An arginine stands at the edge of this site on a DUF1579 domain-containing protein, its long, positively charged side chain leading into a loop of glycine and proline. Beside it lie strands rich in aromatic and aliphatic residues. The binder was a helical miniprotein of 66 residues. Every structure and every change in binding described here was predicted by computer, and none was measured.

Target: MRTAIRTFTLPSLLSKTFAAAFMIPFNLSLAAQQPVSNSVDMQHEAMRKLSFLAGHWSGPVTIVRGPGEALHLTQTENVEYKLDGLVLLIEGKSTSADGKVLFSALATIAYDDASHTYRFRAYNDGHYLDTELSVPVSGFSWSFTAGPAHIVNTMHLTSKGEWQEVTEATVGSNPPHRSVDMQLQHQP

Starting binder: MDEADELFEKAYNYIQNPEGLEKAAEAFEKLKEILDKNPEKYKDWSFVLFYFLIIYSEYFKELAKK

Structure prediction before any mutation:
């Protein structure tokens, strides 16, 4: 088990040799009036922008599973804030009409105040993804590239308050392939 | 071109038709061997294979019976 609760020793007294280099720019900058950043306050502020995701969601998902055949399943997403709002936990399931769970995934979203980026971490069947998350107004997206494959996942909230999410893959010179398409209703 | 890249593209092209699924599985198995021999080089590829395994898991289950 890894002990990663406090991920970073913040800039310590050990970097004193650079302190003099910061004095001159600091004295000349009107940006010295910028709010003093508190790392936990920054994380709470950033994570509040995802509040539109909170709750239970259900609706149709189409998953393309090989040559021309698609799965038409029921998707559920259960989204909860954890650790006093510092982490968003997402539990997803794709269920067939006969009640069998075919796919199940767990993900977390957190904000890295050192890099000023959201981190998306997802787990399924012993596999792990850790990538940057983009958080536009009422949406999110992530992408990654490995070898010849480029994968883009995009979610947005529709004007009717629906969770619309699409995953597309591009492999080498092949055209983009849509593998997942879902539209979920918030369950009050 | 990296042999892993070539195998991945071949496997992806094979899975576009039902006739190619056996060849795709063979290519993915060989790809896994390459990735296992140099895990640092291919550390980000695990999710790519997982992503495609979600799509084709039913087929790979049938091959595992052999």
């Amino acid at each position: 088990m890894r002990t990663a609760i406090r991920t970073f020793t913040l800039p310590s007294l050990l970097s004193k040799t650079f302190a003099a280099a910061f004095m001159i720019p600091f004295n000349l900058s009107l940006a010295a009036q910028q709010p003093v950043s508190n790392s936990v306050d920054m994380q709470h502020e950033a994570m509040r922008k995802l509040s539109f995701l909170a709750g239970h969601w259900s609706g149709p998902v189409t998953i393309v599973r090989g040559p021309g055949e698609a799965l038409h399943l029921t998707q559920t997403e259960n989204v909860e804030y954890k650790l006093d709002g510092l982490v968003l936990l997402i539990e997803g399931k794709s269920t067939s009409a006969d009640g069998k769970v075919l796919f199940s995934a767990l993900a977390t979203i957190a904000y890295d105040d050192a890099s000023h980026t959201y981190r998306f971490r997802a787990y399924n069947d012993g596999h792990y993804l850790d990538t940057e998350l983009s958080v536009p107004v009422s949406g999110f997206s992530w992408s990654f590239t490995a070898g010849p494959a480029h994968i883009v996942n995009t979610m947005h909230l529709t004007s009717k308050g629906e969770w619309q999410e699409v995953t597309e893959a591009t492999v080498g010179s092949n055209p983009p392939h849509r593998s997942v398409d879902m539209q979920l209703q918030h369950q009050p | 071109m990296d042999e892993a890249d070539e195998l991945f593209e071949k496997a992806y092209n094979y899975i576009q038709n039902p006739e190619g699924l056996e060849k795709a599985a063979e290519a993915f198995e060989k790809l896994k061997e390459i990735l296992d021999k140099n895990p640092e080089k291919y550390k980000d590829w695990s999710f790519v294979l997982f992503y495609f395994l979600i799509i084709y898991s039913e087929y790979f289950k049938e091959l595992a019976k052999k």

Initially, the binder's first helix lay along the target's Pro148, Val171 and Asn174, its third helix covered the strands, and the loop that followed met that arginine, Arg65.

The first candidate had lysine in place of Ile54 and leucine in place of Ile55, and the predicted verdict was beneficial. Lys54 kept the contact with the target's Phe103 and added a salt bridge to Asp125. Leu55 stayed against Arg65, trading Ser179 for Ile63 and Phe103. Either could have helped, and the pair became the running best.

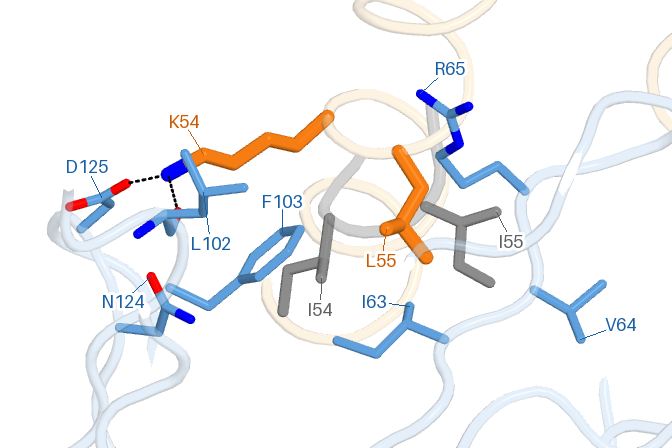
Lysine at 54 and leucine at 55 near the target's Arg65, Phe103 and Asp125, with old side chains gray, new ones orange and target residues blue. Here and below, any dashes link polar atoms that lie close in one sampled model; the text goes by what most predictions agree on, which may be fewer bonds.

Phenylalanine in place of Trp45, asparagine in place of Ser46 and histidine in place of Tyr56 brought a large loss in predicted affinity. The old residues had touched the target at Ala146 through Pro148, His127, and Arg65 and Gly66, respectively. No reliable pose emerged to show which mutation mattered.

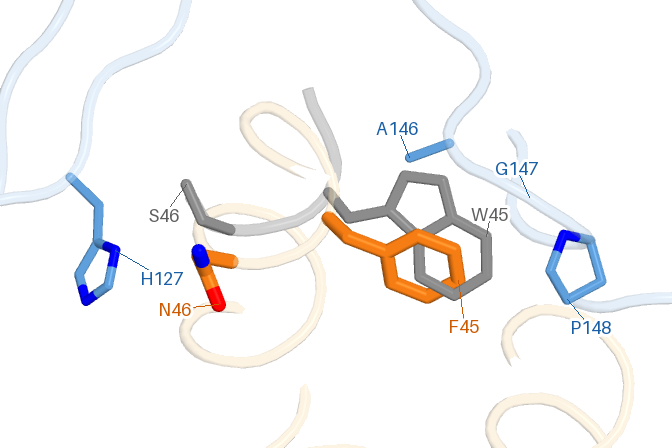
Phenylalanine at 45 and asparagine at 46, laid onto the earlier pose beside target His127, Ala146 and Pro148.

Grafting on phenylalanine in place of Asn13, arginine in place of Phe47 and glutamine in place of Tyr59 loosened the modelled grip. The binder could not be placed confidently. Phe47 had nestled among target residues including His127, Tyr128 and Leu129, a plausibly awkward home for a charge, though Asn13's hydrogen bond to Asn174 was also at stake.

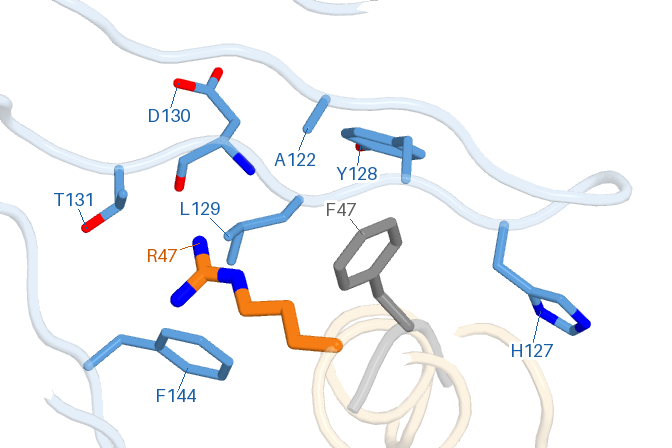
Arginine at 47, laid onto the earlier pose near target His127, Tyr128 and Leu129.

Methionine in place of Lys43 with tyrosine in place of Phe52 was predicted to be strongly detrimental, and the pose became uncertain. Lys43 had only brushed the target's Tyr128, and Phe52 its Ile151 and Ala169, so the old contacts explained little.

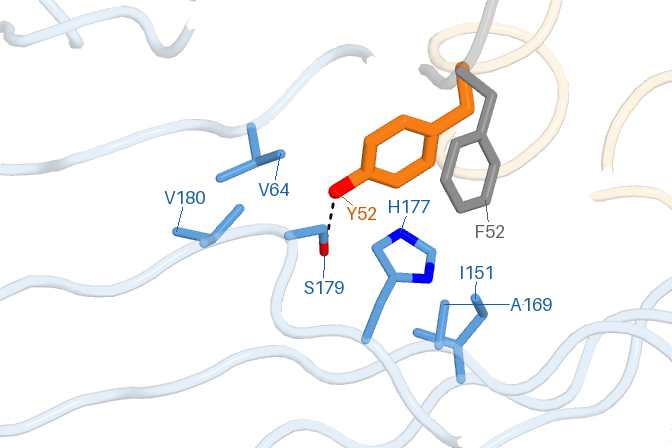
Tyrosine at 52 near target Ile151, Ala169 and His177.

A candidate with asparagine in place of Glu9 and phenylalanine in place of Tyr12 lost predicted affinity and gave no dependable pose. Glu9 had hydrogen-bonded to the backbone of the target's Ser173, while Tyr12 lay against Val171 and Asn174. The shorter reach or the missing hydroxyl may have weakened the hold on this loop.

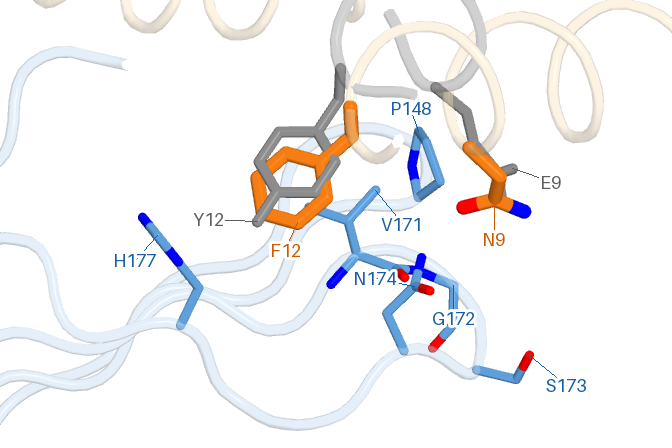
Asparagine at 9 and phenylalanine at 12 beside target Val171, Ser173 and Asn174.

Adding tyrosine in place of Asp5, serine in place of Ile15 and isoleucine in place of Trp45 tightened the predicted grip. Tyr5 extended its position's contact from the target's Pro148 to Gly147, while Ile45 retreated to Ala146 alone and Ser15 still just grazed Pro67. Rings often sit well on glycine and proline, so Tyr5 may have taken over from the tryptophan. All three were kept.

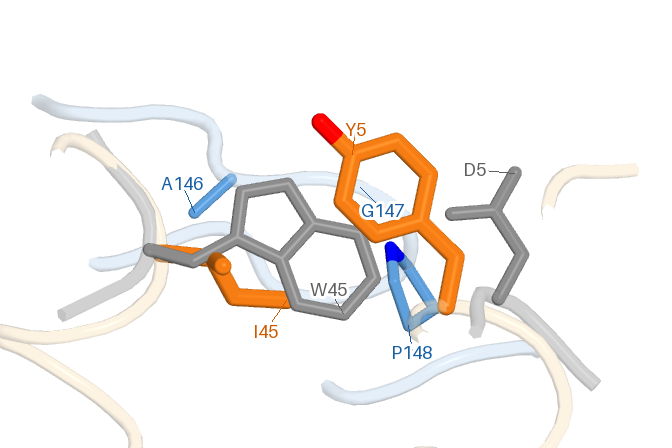
Tyrosine at 5 and isoleucine at 45 around target Ala146, Gly147 and Pro148.

For asparagine in place of Leu21, phenylalanine in place of Tyr51 and serine in place of Tyr56, the computed verdict was favorable. The binder shifted: Phe51 settled against the target's Asn124, Val48 gained Ile151, and Phe52 gained Phe144. Positions 21 and 56 let go of the target, and Lys54 lost its salt bridge. Better nonpolar packing may have outweighed those losses, and the trio joined the running best.

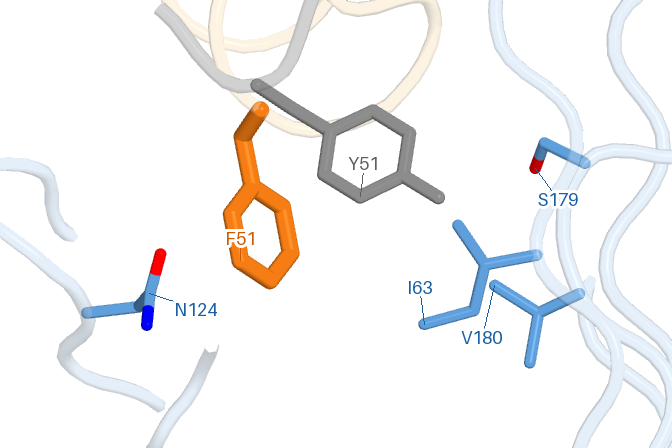
Phenylalanine at 51 with target Ile63, Asn124 and Ser179.

Tyrosine in place of Val48 and tryptophan in place of Tyr59 lowered the expected affinity. Tyr48 added the target's Ala169, but the binder's Phe52 lost Phe144 and Ile151, perhaps crowded out. Trp59 moved to Arg65, giving up the tyrosine's contact with Pro67 and its hydrogen bond to the Gly68 backbone.

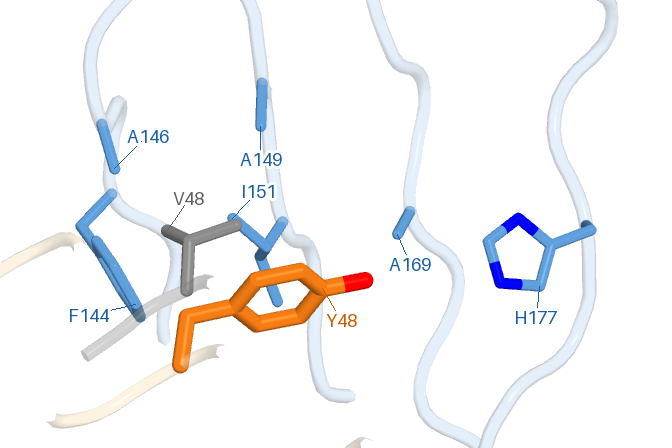
Tyrosine at 48 among target Phe144, Ile151 and Ala169.

Introducing aspartate in place of Glu33 left the modelled grip about the same. Neither acid made lasting contact with the target from the second helix, and the running best stayed as it was.

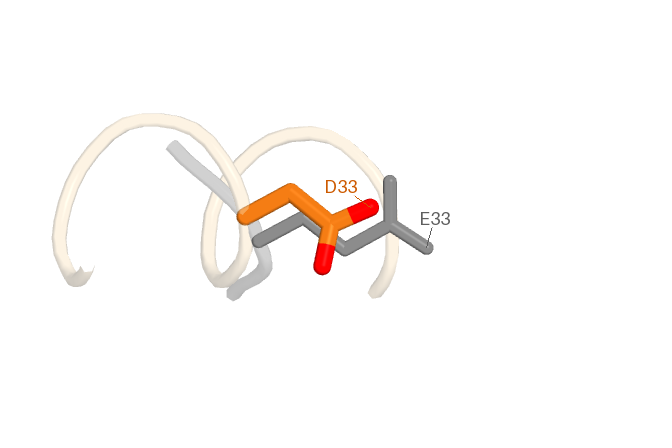
Aspartate at 33, with no target residue close enough to draw.

Leucine in place of Ser15, glutamate in place of Asp44 and alanine in place of Leu53 were together predicted to be very harmful. Leu15 only skimmed the target, Glu44 left Ala146, and Ala53 lost the leucine's light contacts, including Ala169 and His177. The pose shifted, separating three binder rings from their partners: Phe8 from Pro148, Phe47 from Phe144 and Phe51 from Asn124.

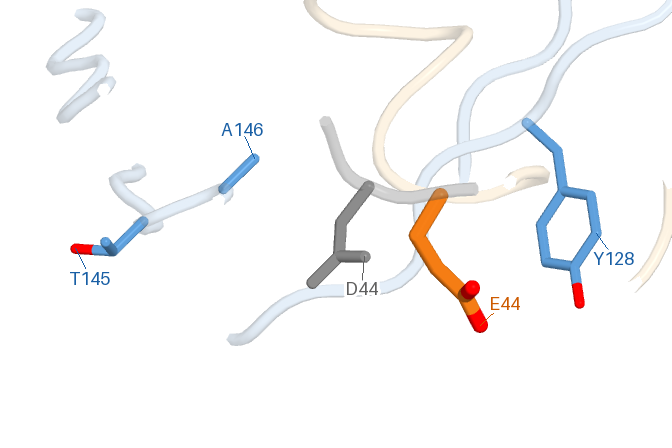
Glutamate at 44 near target Tyr128 and Ala146.

The candidate carrying valine in place of Tyr5, lysine in place of Phe8 and arginine in place of Tyr59 fell steeply in predicted affinity, with no trustworthy pose. It removed two rings from the target's Pro148 and one from Pro67, probably sacrificing packing at both loops at once.

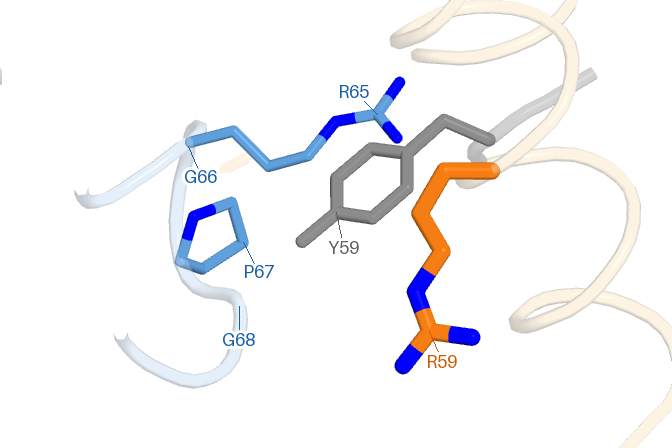
Arginine at 59, laid onto the earlier pose beside target Arg65, Pro67 and Gly68.

Grafting asparagine in place of Phe50 improved the computed grip. The smaller residue still touched the target's His127, and the binder's Leu53 gained firmer contact with Ala169. A compact amide may suit this polar spot better than a bulky ring. This single mutation was carried forward.

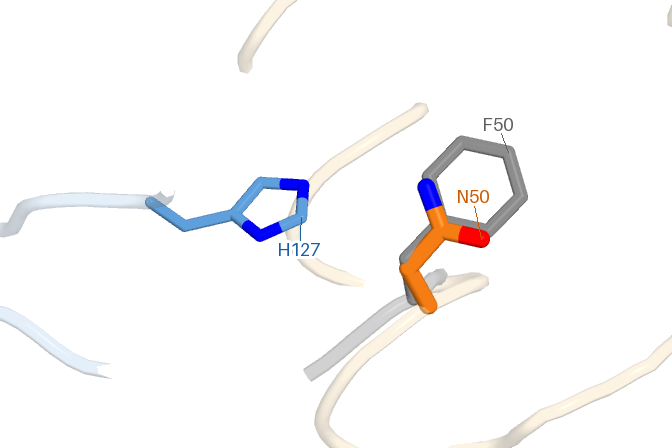
Asparagine at 50 beside target His127.

With tryptophan in place of Tyr5 and methionine in place of Tyr12, the predicted verdict was sharply negative. Trp5 retained the target's Gly147 and Pro148, but Met12 held only Val171, losing Asn174. The binder shifted and Leu53 came away from Ala169 and His177. Either mutation could have unseated it.

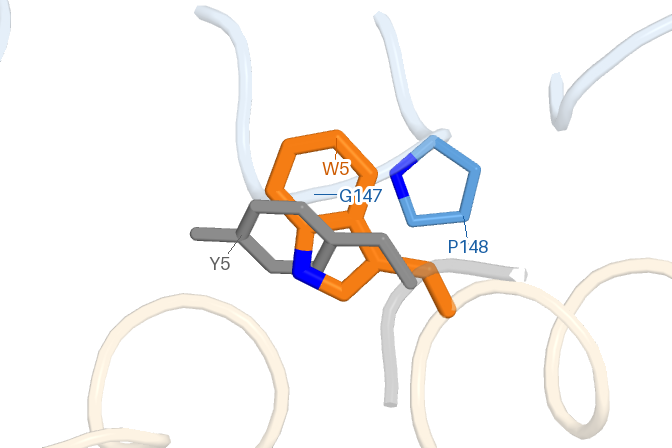
Tryptophan at 5 against target Gly147 and Pro148.

Phenylalanine in place of Leu49 and tryptophan in place of Phe51 gave a gain in predicted affinity. Position 49 made no steady target contact before or after, while Trp51 kept Asn124 and reached Ala105. The backbone of the binder's Asn50 also gained a hydrogen bond to Arg65. The wider ring seemed the likelier contributor, though it was not tested alone, and both mutations were kept.

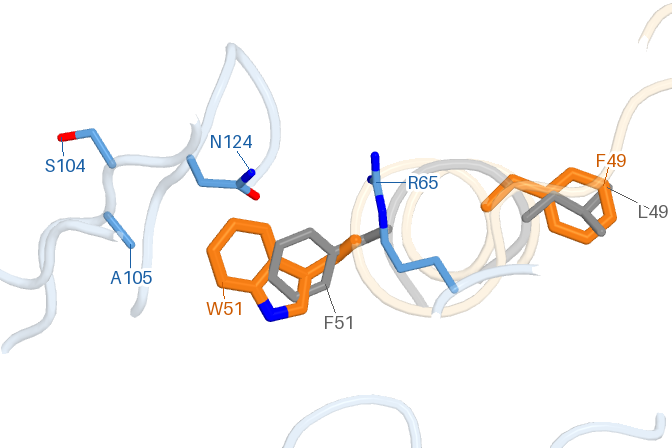
Phenylalanine at 49 and tryptophan at 51, with target Arg65, Ala105 and Asn124.

Adding arginine in place of Lys43 and tyrosine in place of Phe52 greatly weakened the modelled grip. Arg43 found a hydrogen bond to the target's Tyr128, but the pose shifted. Phe52 had filled a largely nonpolar pocket of Trp142, Phe144, Ile151 and Thr167. Tyr52 instead lay on Gly66 and Pro67, its backbone hydrogen-bonded to that of Arg65.

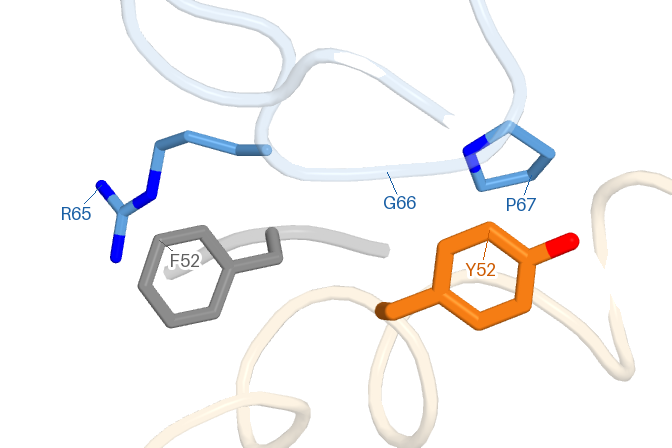
Tyrosine at 52 near target Arg65, Gly66 and Pro67, with the old binder laid onto the new pose.

Lysine in place of Glu19, tyrosine in place of Phe52 and aspartate in place of Glu62 were predicted to be highly detrimental. Positions 19 and 62 had no lasting target contact in either form. Tyr52 again abandoned the pocket for the Arg65 loop, and the binder's Asn50 lost its backbone hydrogen bond.

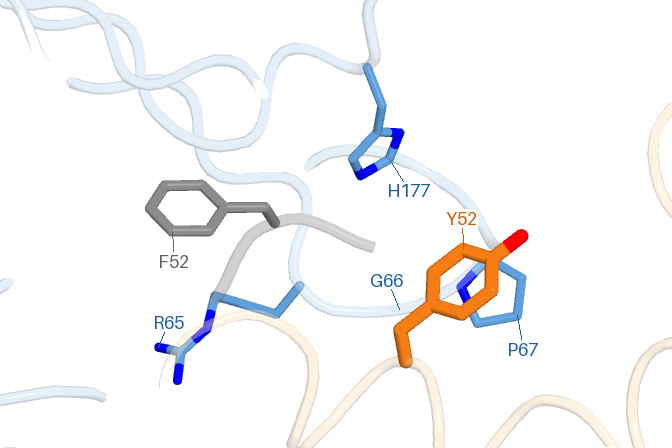
Tyrosine at 52 near target Arg65, Pro67 and His177, with the old binder laid onto the new pose.

Tyrosine in place of Phe52, on its own, reduced the predicted affinity. The ring made the same move to the target's Gly66 and Pro67, suggesting that the pocket lacked room or a polar partner for one extra hydroxyl. The loss was milder than in the combinations, so the accompanying mutations may have added to the damage there.

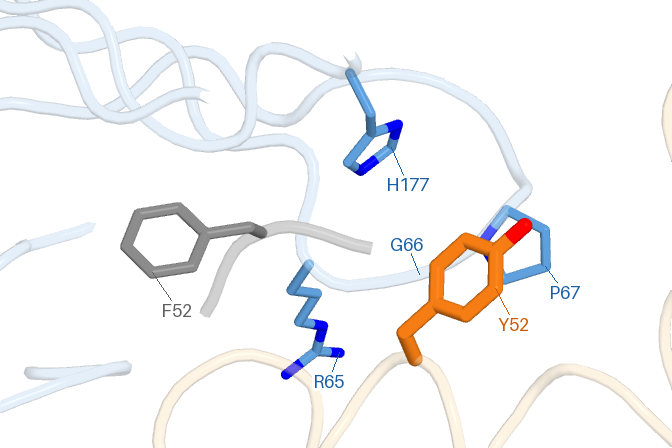
The lone tyrosine mutation at 52 beside target Arg65, Gly66 and Pro67, with the old binder laid onto the new pose.

The best design overall was the candidate that introduced Phe49 and Trp51. It had a confidently modelled interface and was predicted to bind far better than the starting binder.

Final binder: MDEAYELFEKAYNYSQNPEGNEKAAEAFEKLKEILDKNPEKYKDISFVFNWFLKLSSEYFKELAKK

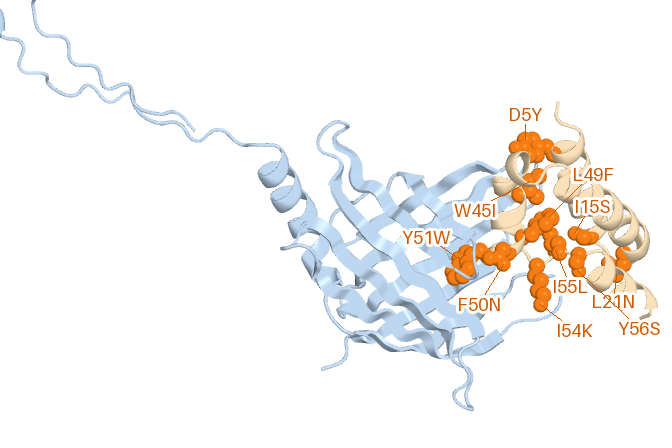
The final complex, with the target pale blue, the binder pale orange and side chains that differ from the start as orange spheres.

For this target, the predictions favored a hydrophobic core on the binder's third helix: phenylalanine at 52 in the Trp142 pocket, a small valine at 48 against Phe144 and Ile151, phenylalanine at 47 by Tyr128 and Leu129, and tryptophan at 51 over Ala105 and Asn124. At 50 they preferred polar asparagine, which in the final model hydrogen-bonded to Asn124 and, through its backbone, to Arg65. Leu53 covered Ala169 and His177. Lys54 bonded backbone to backbone with Arg65, although their like charges sat close together.

Around that core, the favored designs laid rings on the target's loops: Tyr5 and Phe8 on Pro148, Tyr12 on Val171 and Asn174, and Tyr59 and Phe60 on Pro67. The clearest thing to avoid was tyrosine at 52. Extra bulk at 48, charged residues at 8, 47 or 59, and replacing Tyr12 or Leu53 also accompanied predicted losses, but only alongside other mutations, so those cautions were less certain.